Client: The target is a pyridoxamine 5'-phosphate oxidase N-terminal domain-containing protein from Actinomycetota.

Target sequence: MTPALAASAFDSLRLDAVPDQEALRRAYELPSDAAVRKQMTELTEQTRRLIGCSSLVLVASVDAEGNCDVSPRGGPAGFVAVLDARTVAIPDATGNKRLDTLQNVIATGRAGLLFVIPGRTTTLRVNGRACVSTRPELLSQLTAVGKPPASALVLGIEEVYPHCPRRCCAAGPGSPSSGCPRTPSPPPPR

Starting minibinder: GLTEDEYWEIYYEMEERLAEKMVEMLLEEMSVPEGEPDEEALEEAFYRFDAEANRLRFEMAEAIQNGDAAAFEAAYEEAERLLQ

The predicted pose of the binder on its target:
């Protein structure tokens, strides 16, 4: 029999990890009955504008076993469609091996989005329920640059966390100082 | 010659590379302390990269729709240089 195998730093640190939310609150000296921070549960005109400025979104997902994944999705600014105040859709054209994200969403029905606004540290986090759609009417709506995507990741919004630096919020769309350029027009349809 | 569908595949592969470059630039910007002059320069570089990438996406897509292989190749080569 061999001696005990060397533990990784993770294995060693996990042995005395913070065990529950009460211990966590004690570590930060927070009252046990601290009020839950109220959060936005739907998009506003301003957060809808932020999505319209974004050409990059990071998509977090988890499989049925708890394995996490994060992948970037890019496109022309505003490529993520706002379908209504509680629904966004992300086109997936071919997913160059990005099926892991879609498979995770199918398995667990959840996703988290981090929209990045170019030129600023501005971000918009949007989390909720998620599904994969191939509905033709939706895919045609998501055709930003000519060809319909193969599928769409649809997110039903439960949480919205805007972080909008003063410069971005104070300047209108398309201002260089805002970091929120106007979206170029897509090519005309045939 | 390539088919229109093959041009779209090349386009979406370039789109993925552009998105990955934006992540790299974001990470570099985040590595600089907030409020330093270098942070502002990186923010401007990120903004300019995004503006150029959007222009090139439009030009490549228009070239595909017009069947203009020379225009597509020119825009694609410019996108390659942008990724350097």
């Amino acid at each position: 029999m061999t001696p005990a195998l060397a533990a990784s730093a993770f294995d060693s640190l996990r042995l005395d990890a913070v065990p529950d939310q009460e211990a966590l609150r004690r570590a930060y000296e927070l009252p046990s009955d601290a009020a839950v921070r109220k959060q936005m549960t739907e998009l506003t005109e301003q957060t809808r504008r932020l999505i319209g400025c974004s050409s990059l979104v990071l998509v977090a997902s988890v499989d049925a076993e708890g394995n996490c994944d994060v992948s970037p999705r890019g496109g022309p600014a505003g490529f993520v469609a706002v379908l209504d105040a509680r629904t966004v859709a992300i086109p997936d054209a071919t997913g160059n091996k990005r099926l892991d994200t879609l498979q995770n969403v199918i398995a667990t029905g959840r996703a988290g989005l981090l929209f990045v606004i170019p030129g600023r540290t501005t971000t918009l986090r949007v989390n909720g329920r998620a599904c994969v759609s191939t509905r033709p009417e939706l895919l045609s709506q998501l055709t930003a640059v000519g060809k319909p995507p193969a599928s769409a990741l649809v997110l039903g919004i439960e949480e919205v966390y805007p972080h909008c630096p003063r410069r971005c919020c104070a300047a209108g769309p398309g201002s260089p100082s805002s970091g929120c350029p106007r979206t170029p027009s897509p090519p005309p349809p045939r | 010659g390539l088919t229109e569908d093959e041009y779209w595949e090349i386009y979406y592969e370039m789109e993925e590379r552009l998105a990955e470059k934006m992540v790299e630039m974001l990470l570099e910007e985040m590595s600089v302390p907030e409020g330093e002059p270098d942070e502002e320069a990186l923010e401007e570089a990120f903004y300019r990269f995004d503006a150029e990438a959007n222009r090139l996406r439009f030009e490549m897509a228009e070239a595909i729709q017009n069947g203009d292989a020379a225009a597509f190749e020119a825009a694609y080569e410019e996108a390659e240089r942008l990724l350097q």

Consultant: Every structure here is a computed model of the two proteins together, and every outcome is a prediction rather than a measurement.

Client: What does Met22→Ala + Leu26→Asn + Glu39→Lys do to the binder?

Consultant: It is predicted to be severely damaging, leaving no reliable binding mode. Met22 and Leu26 originally rest against target Leu56 and Val116, while Glu39 makes no lasting contact. Losing that hydrophobic cover is the likely cause.

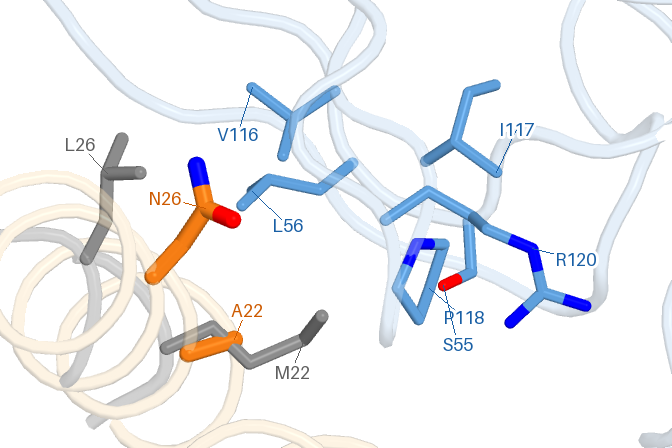
Met22→Ala + Leu26→Asn near target Leu56 and Val116, with old side chains gray, new ones orange and target residues blue. Throughout, dashed lines are the polar contacts of just the one model drawn; the text follows the consensus of the predictions, so the two can differ.

Client: And Arg57→Tyr alone?

Consultant: Predicted affinity is higher, and this becomes the parent, the design that subsequent substitutions build on. Tyrosine gives up arginine's hydrogen bond to the target Gly75 backbone but still lies against Gly75 and Pro76. A flat ring may suit that glycine-proline surface better than a flexible, charged chain.

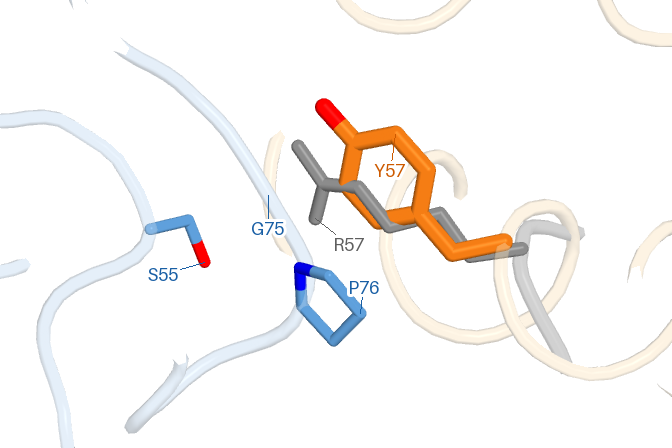
Arg57→Tyr beside target Gly75 and Pro76.

Client: What about Glu43→Arg + Tyr47→Phe + Asn54→Ser?

Consultant: This step is predicted to be tolerated, without gain, so the parent stays. Arg43 reaches target Gly119 but approaches the target's like-charged Arg167. Phe47 keeps contact with target Pro181, and Ser54 loses asparagine's hydrogen bond to the target Ala77 backbone. Gains and losses may cancel.

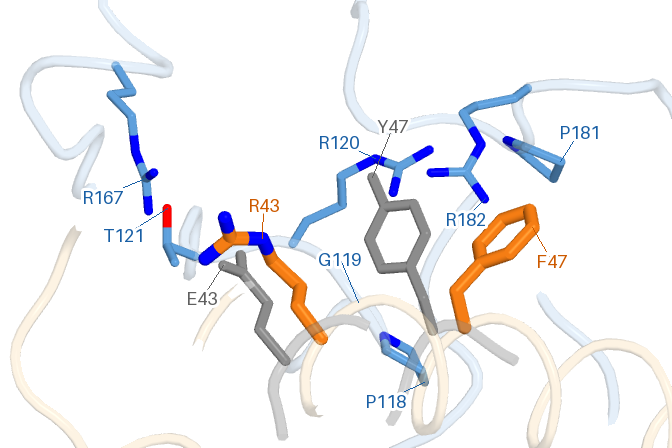
Glu43→Arg + Tyr47→Phe with target Gly119, Arg167 and Pro181.

Client: How does Glu29→Trp + Glu43→Asp + Tyr47→His fare?

Consultant: It ranks lower. Trp29 gains contact with target Arg120, and Asp43 hydrogen-bonds to that residue's backbone. However, His47 only grazes the surface, whereas tyrosine sits against target Gly119 and Pro181, a loss that may outweigh those additions.

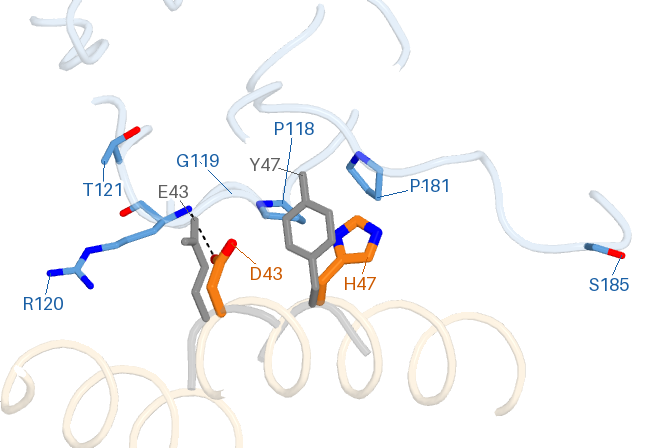
Glu43→Asp + Tyr47→His near target Gly119, Arg120 and Pro181.

Client: And Glu16→Leu + Leu26→Gln + Tyr57→Phe?

Consultant: The modelled interface deteriorates sharply, and no convincing complex forms. The step removes the charge that pairs with target Arg98, makes the partner of target Val116 polar, and deletes Tyr57's hydroxyl. Any of these could contribute.

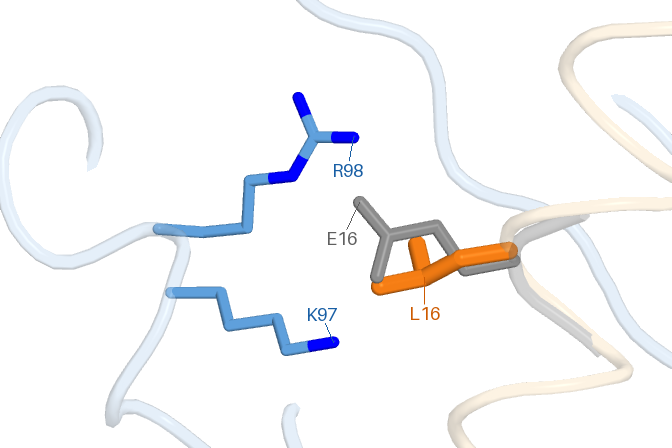
Glu16→Leu, overlaid on the parent's pose, near target Lys97 and Arg98.

Client: What happens with Met22→Lys + Ser31→Asn + Asp50→Glu?

Consultant: It is computed to be highly unfavorable, with no dependable pose. Lysine puts a charge where methionine meets target Leu56, and the longer glutamate may spoil Asp50's hydrogen bond to target Ser55. Binder Ser31 has no stable contact to lose.

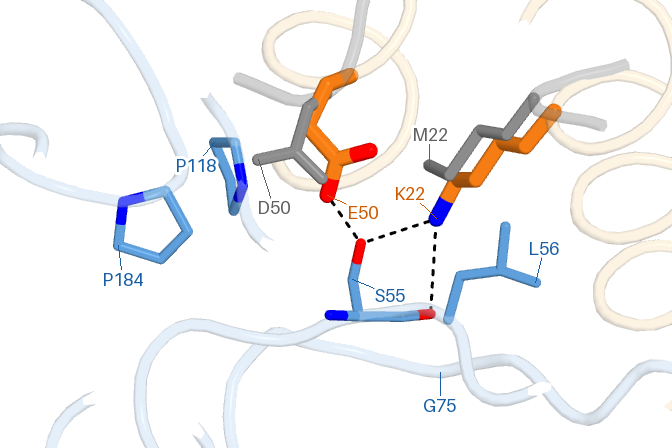
Met22→Lys + Asp50→Glu with target Ser55, Leu56 and Pro118.

Client: How about Glu9→Asp + Asn54→Gln + Phe58→Ala?

Consultant: The modelled interface improves, and all three are carried forward. Asp9 forms a salt bridge with target Lys147 as binder Asp5 loses its own. Gln54 hydrogen-bonds to the backbones of target Gly75 and Ala77, where the shorter asparagine reaches only Ala77. That extra reach plausibly helps offset losing Phe58's contact with target Pro76.

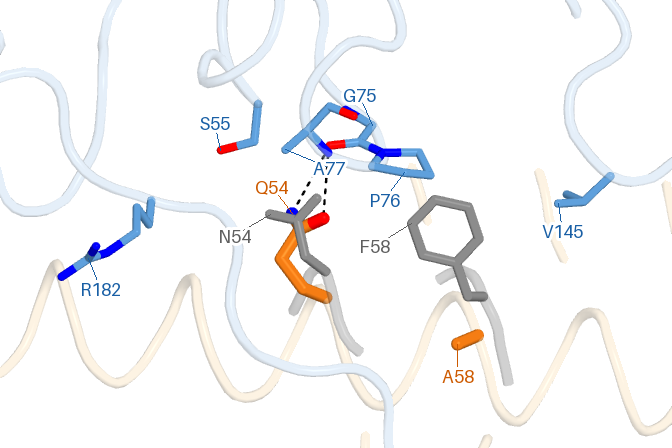
Asn54→Gln + Phe58→Ala beside target Gly75, Pro76 and Ala77.

Client: What comes of Glu15→Pro + Tyr57→His?

Consultant: Predicted affinity is far lower, and the binder cannot be placed reliably. Glu15 lies against target Gly74 and Gly75, and proline probably distorts its helix. Histidine also offers target Pro76 a smaller, more polar ring.

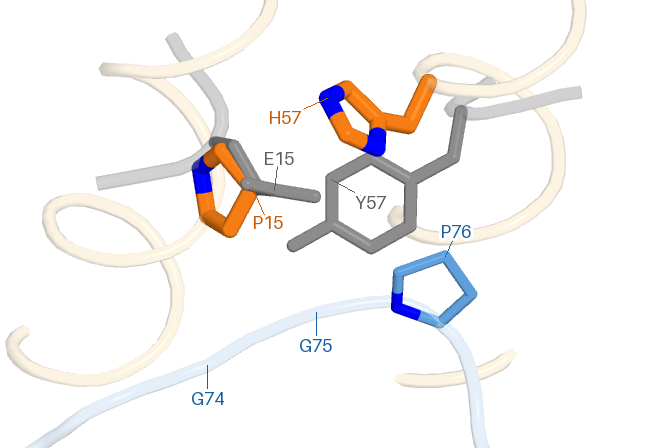
Glu15→Pro + Tyr57→His near target Gly74, Gly75 and Pro76.

Client: And Glu15→Gln + Ala69→Pro + Glu77→Ala?

Consultant: This ranks higher and becomes the parent. Gln15 touches target Gly74 and Gly75 just as glutamate does, and binder positions 69 and 77 sit on the third helix, off the interface. A neutral amide may be easier to bury against backbone, but the contacts do not explain the gain.

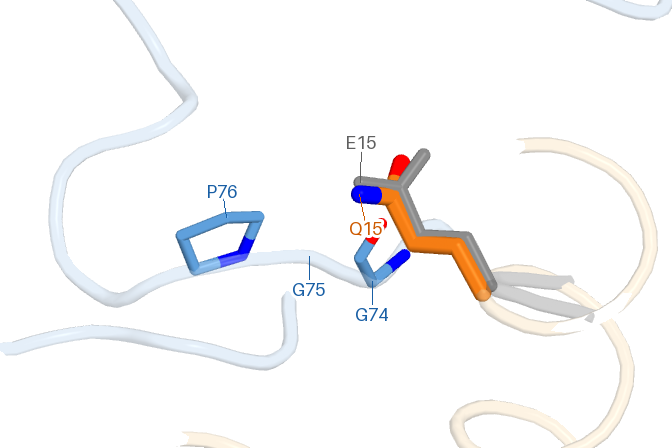
Glu15→Gln beside target Gly74 and Gly75.

Client: What does Trp8→Tyr + Gln15→Tyr + Gln54→Ser give?

Consultant: A design that ranks far lower. Tyr8 stays against target Val145 and Gly146, adding a backbone hydrogen bond but losing contact with target Lys147. Tyr15 brings bulk to the target's Gly74–Pro76 stretch, while Ser54 loses both of glutamine's backbone hydrogen bonds. Crowding and those missing bonds are plausible causes.

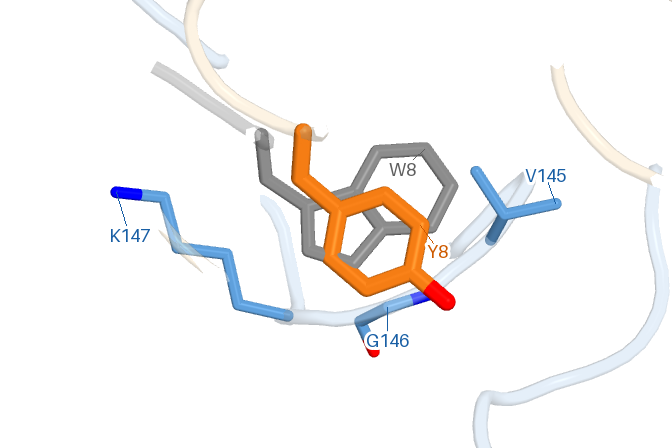
Trp8→Tyr with target Val145, Gly146 and Lys147.

Client: How does Leu27→Ile + Phe46→Met + Ala77→Glu compare?

Consultant: It is computed to be unfavorable. Phe46 spans target Val116 and Pro118, whereas methionine reaches only Pro118, suggesting that the broad ring matters. Binder positions 27 and 77 make no persistent contact either way, though indirect effects are possible.

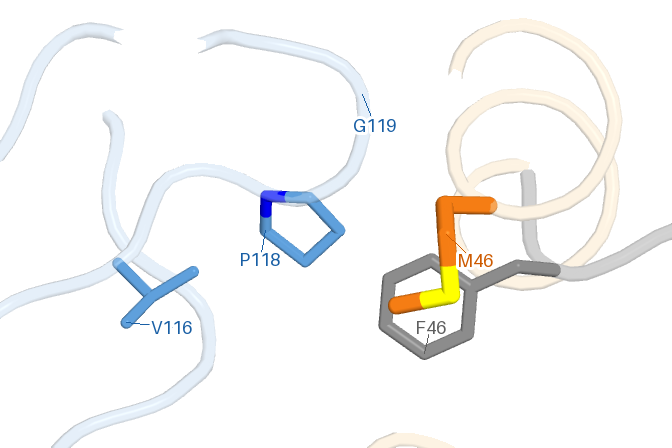
Phe46→Met near target Val116 and Pro118.

Client: And Gln54→Asn + Tyr57→Met?

Consultant: The pair is predicted to be very damaging, and no trustworthy complex emerges. Both original residues hold the target loop at Gly75 and Pro76. Since earlier parents dock with Asn54, losing the ring is the stronger suspect.

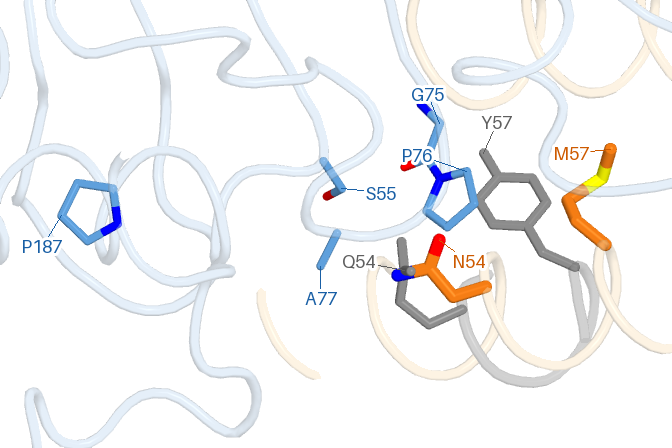
Gln54→Asn + Tyr57→Met with target Gly75, Pro76 and Ala77.

Client: What about Glu40→Leu + Ala74→Arg?

Consultant: Predicted affinity is essentially unchanged, so neither is kept. Leu40 gains a contact with target Pro186, while binder position 74 stays off the interface. Packing near the target's chain end seems to add little.

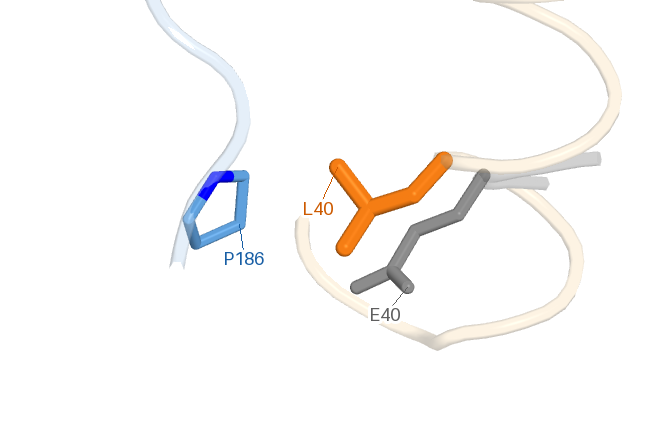
Glu40→Leu beside target Pro186.

Client: What is the effect of Trp8→Tyr + Val23→Ala?

Consultant: It is predicted to be advantageous, giving a new parent. Tyr8 keeps tryptophan's contacts with target Val145, Gly146 and Lys147 and adds a hydrogen bond to the Val145 backbone. Ala23 loses target Leu56 but retains target Pro72. Binder Tyr11 and Tyr12 also settle against Val145, and Asp5 regains its salt bridge to Lys147. Neither substitution can be credited alone, but the earlier setback involving Tyr8 now looks more attributable to Tyr15 or Ser54.

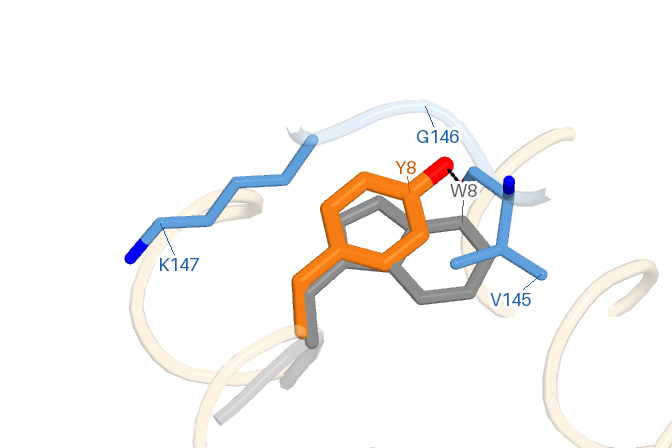
Trp8→Tyr beside target Val145, Gly146 and Lys147.

Client: And Met22→Asp + Glu43→Asp + Asp50→Leu?

Consultant: The modelled interface deteriorates greatly. Asp22 sets a charge against hydrophobic target Leu56, and Leu50 cannot hydrogen-bond to target Ser55; position 43 remains marginal. The binder shifts, and its Phe46 leaves target Val116 and Pro118, probably because polarity is mismatched at 22 and 50.

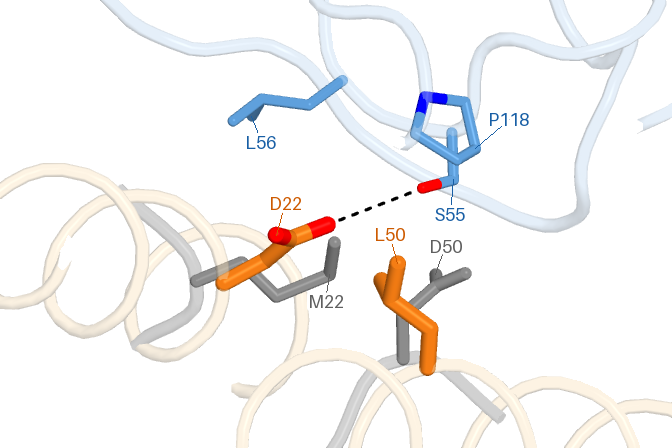
Met22→Asp + Asp50→Leu near target Ser55, Leu56 and Pro118.

Client: How does Glu13→Thr + Phe46→Ile + Gln54→Phe do?

Consultant: It ranks far below the parent. Ile46 loses target Val116, and Phe54 touches target Pro76 but cannot make glutamine's hydrogen bonds. Position 13 only skims the target either way. Salt bridges from binder Asp5 and Glu44 also disappear, so several losses probably add up.

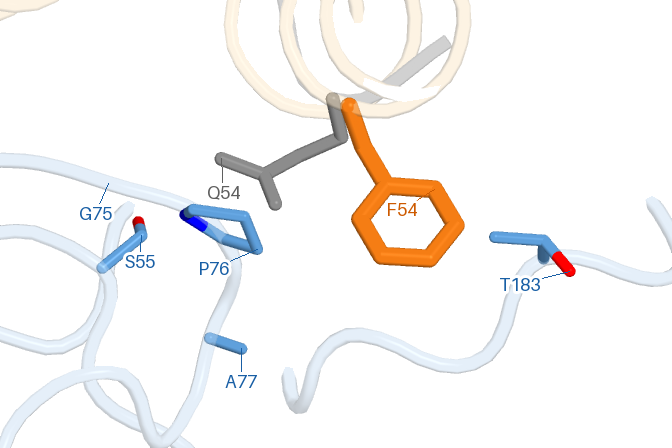
Gln54→Phe with target Gly75, Pro76 and Ala77.

Client: And Asp50→His alone?

Consultant: Predicted affinity is much lower. Histidine still hydrogen-bonds to target Ser55 and touches target Pro118, and binder Tyr47 even gains contacts, so the contacts do not account for the drop. Aspartate's small size or negative charge may be what matters.

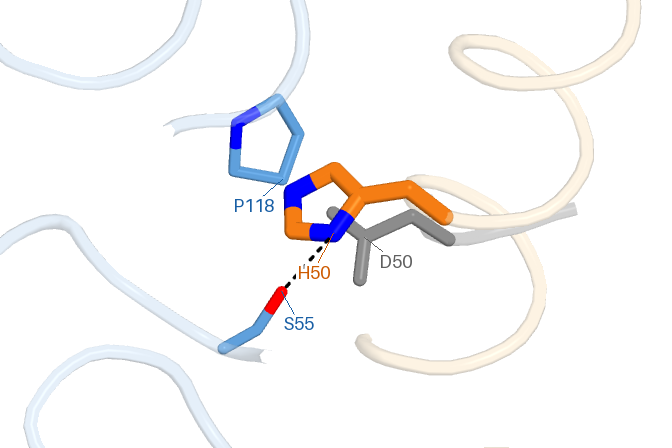
Asp50→His beside target Ser55 and Pro118.

Client: Which design comes out best overall?

Consultant: The one carrying Trp8→Tyr + Glu9→Asp + Glu15→Gln + Val23→Ala + Asn54→Gln + Arg57→Tyr + Phe58→Ala + Ala69→Pro + Glu77→Ala. It ranks far higher than the start, with a confidently predicted interface.

Its sequence: GLTEDEYYDIYYEMQERLAEKMAEMLLEEMSVPEGEPDEEALEEAFYRFDAEAQRLYAEMAEAIQNGDPAAFEAAYAEAERLLQ

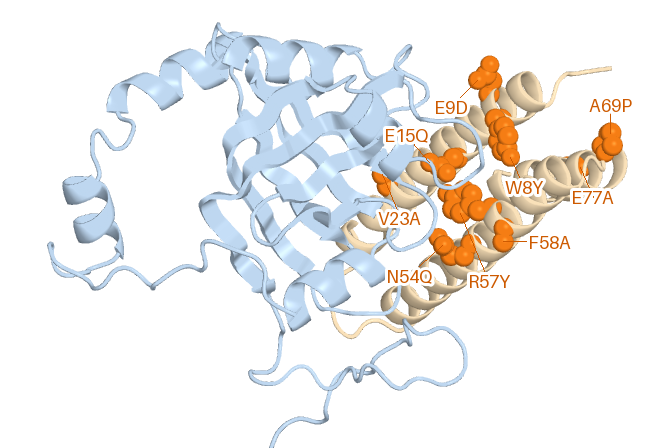
The final complex, with the target pale blue, the binder pale orange and side chains that differ from the start as orange spheres.

Client: So what does this target want from a binder?

Consultant: The predictions favor hydrophobic cover for target Leu56, Val116 and Pro118, supplied by binder Met22, Leu26 and an aromatic Phe46, with Asp50 alongside bonding to target Ser55. Along the target's Gly74–Ala77 stretch, they favor glutamines at binder positions 15 and 54 to hydrogen-bond with backbone, and a tyrosine ring at 57. The target's Val145–Lys147 loop is matched by binder tyrosines at 8, 11 and 12 and aspartates at 5 and 9.

They argue against charged or polar residues at 22 and 26, losing the rings at 46 and 57, proline or bulk at 15, a side chain at 54 that cannot bond to the loop, and replacing Asp50. Only the preferences at 50 and 57 rest on single substitutions; the others are inferred from combined ones.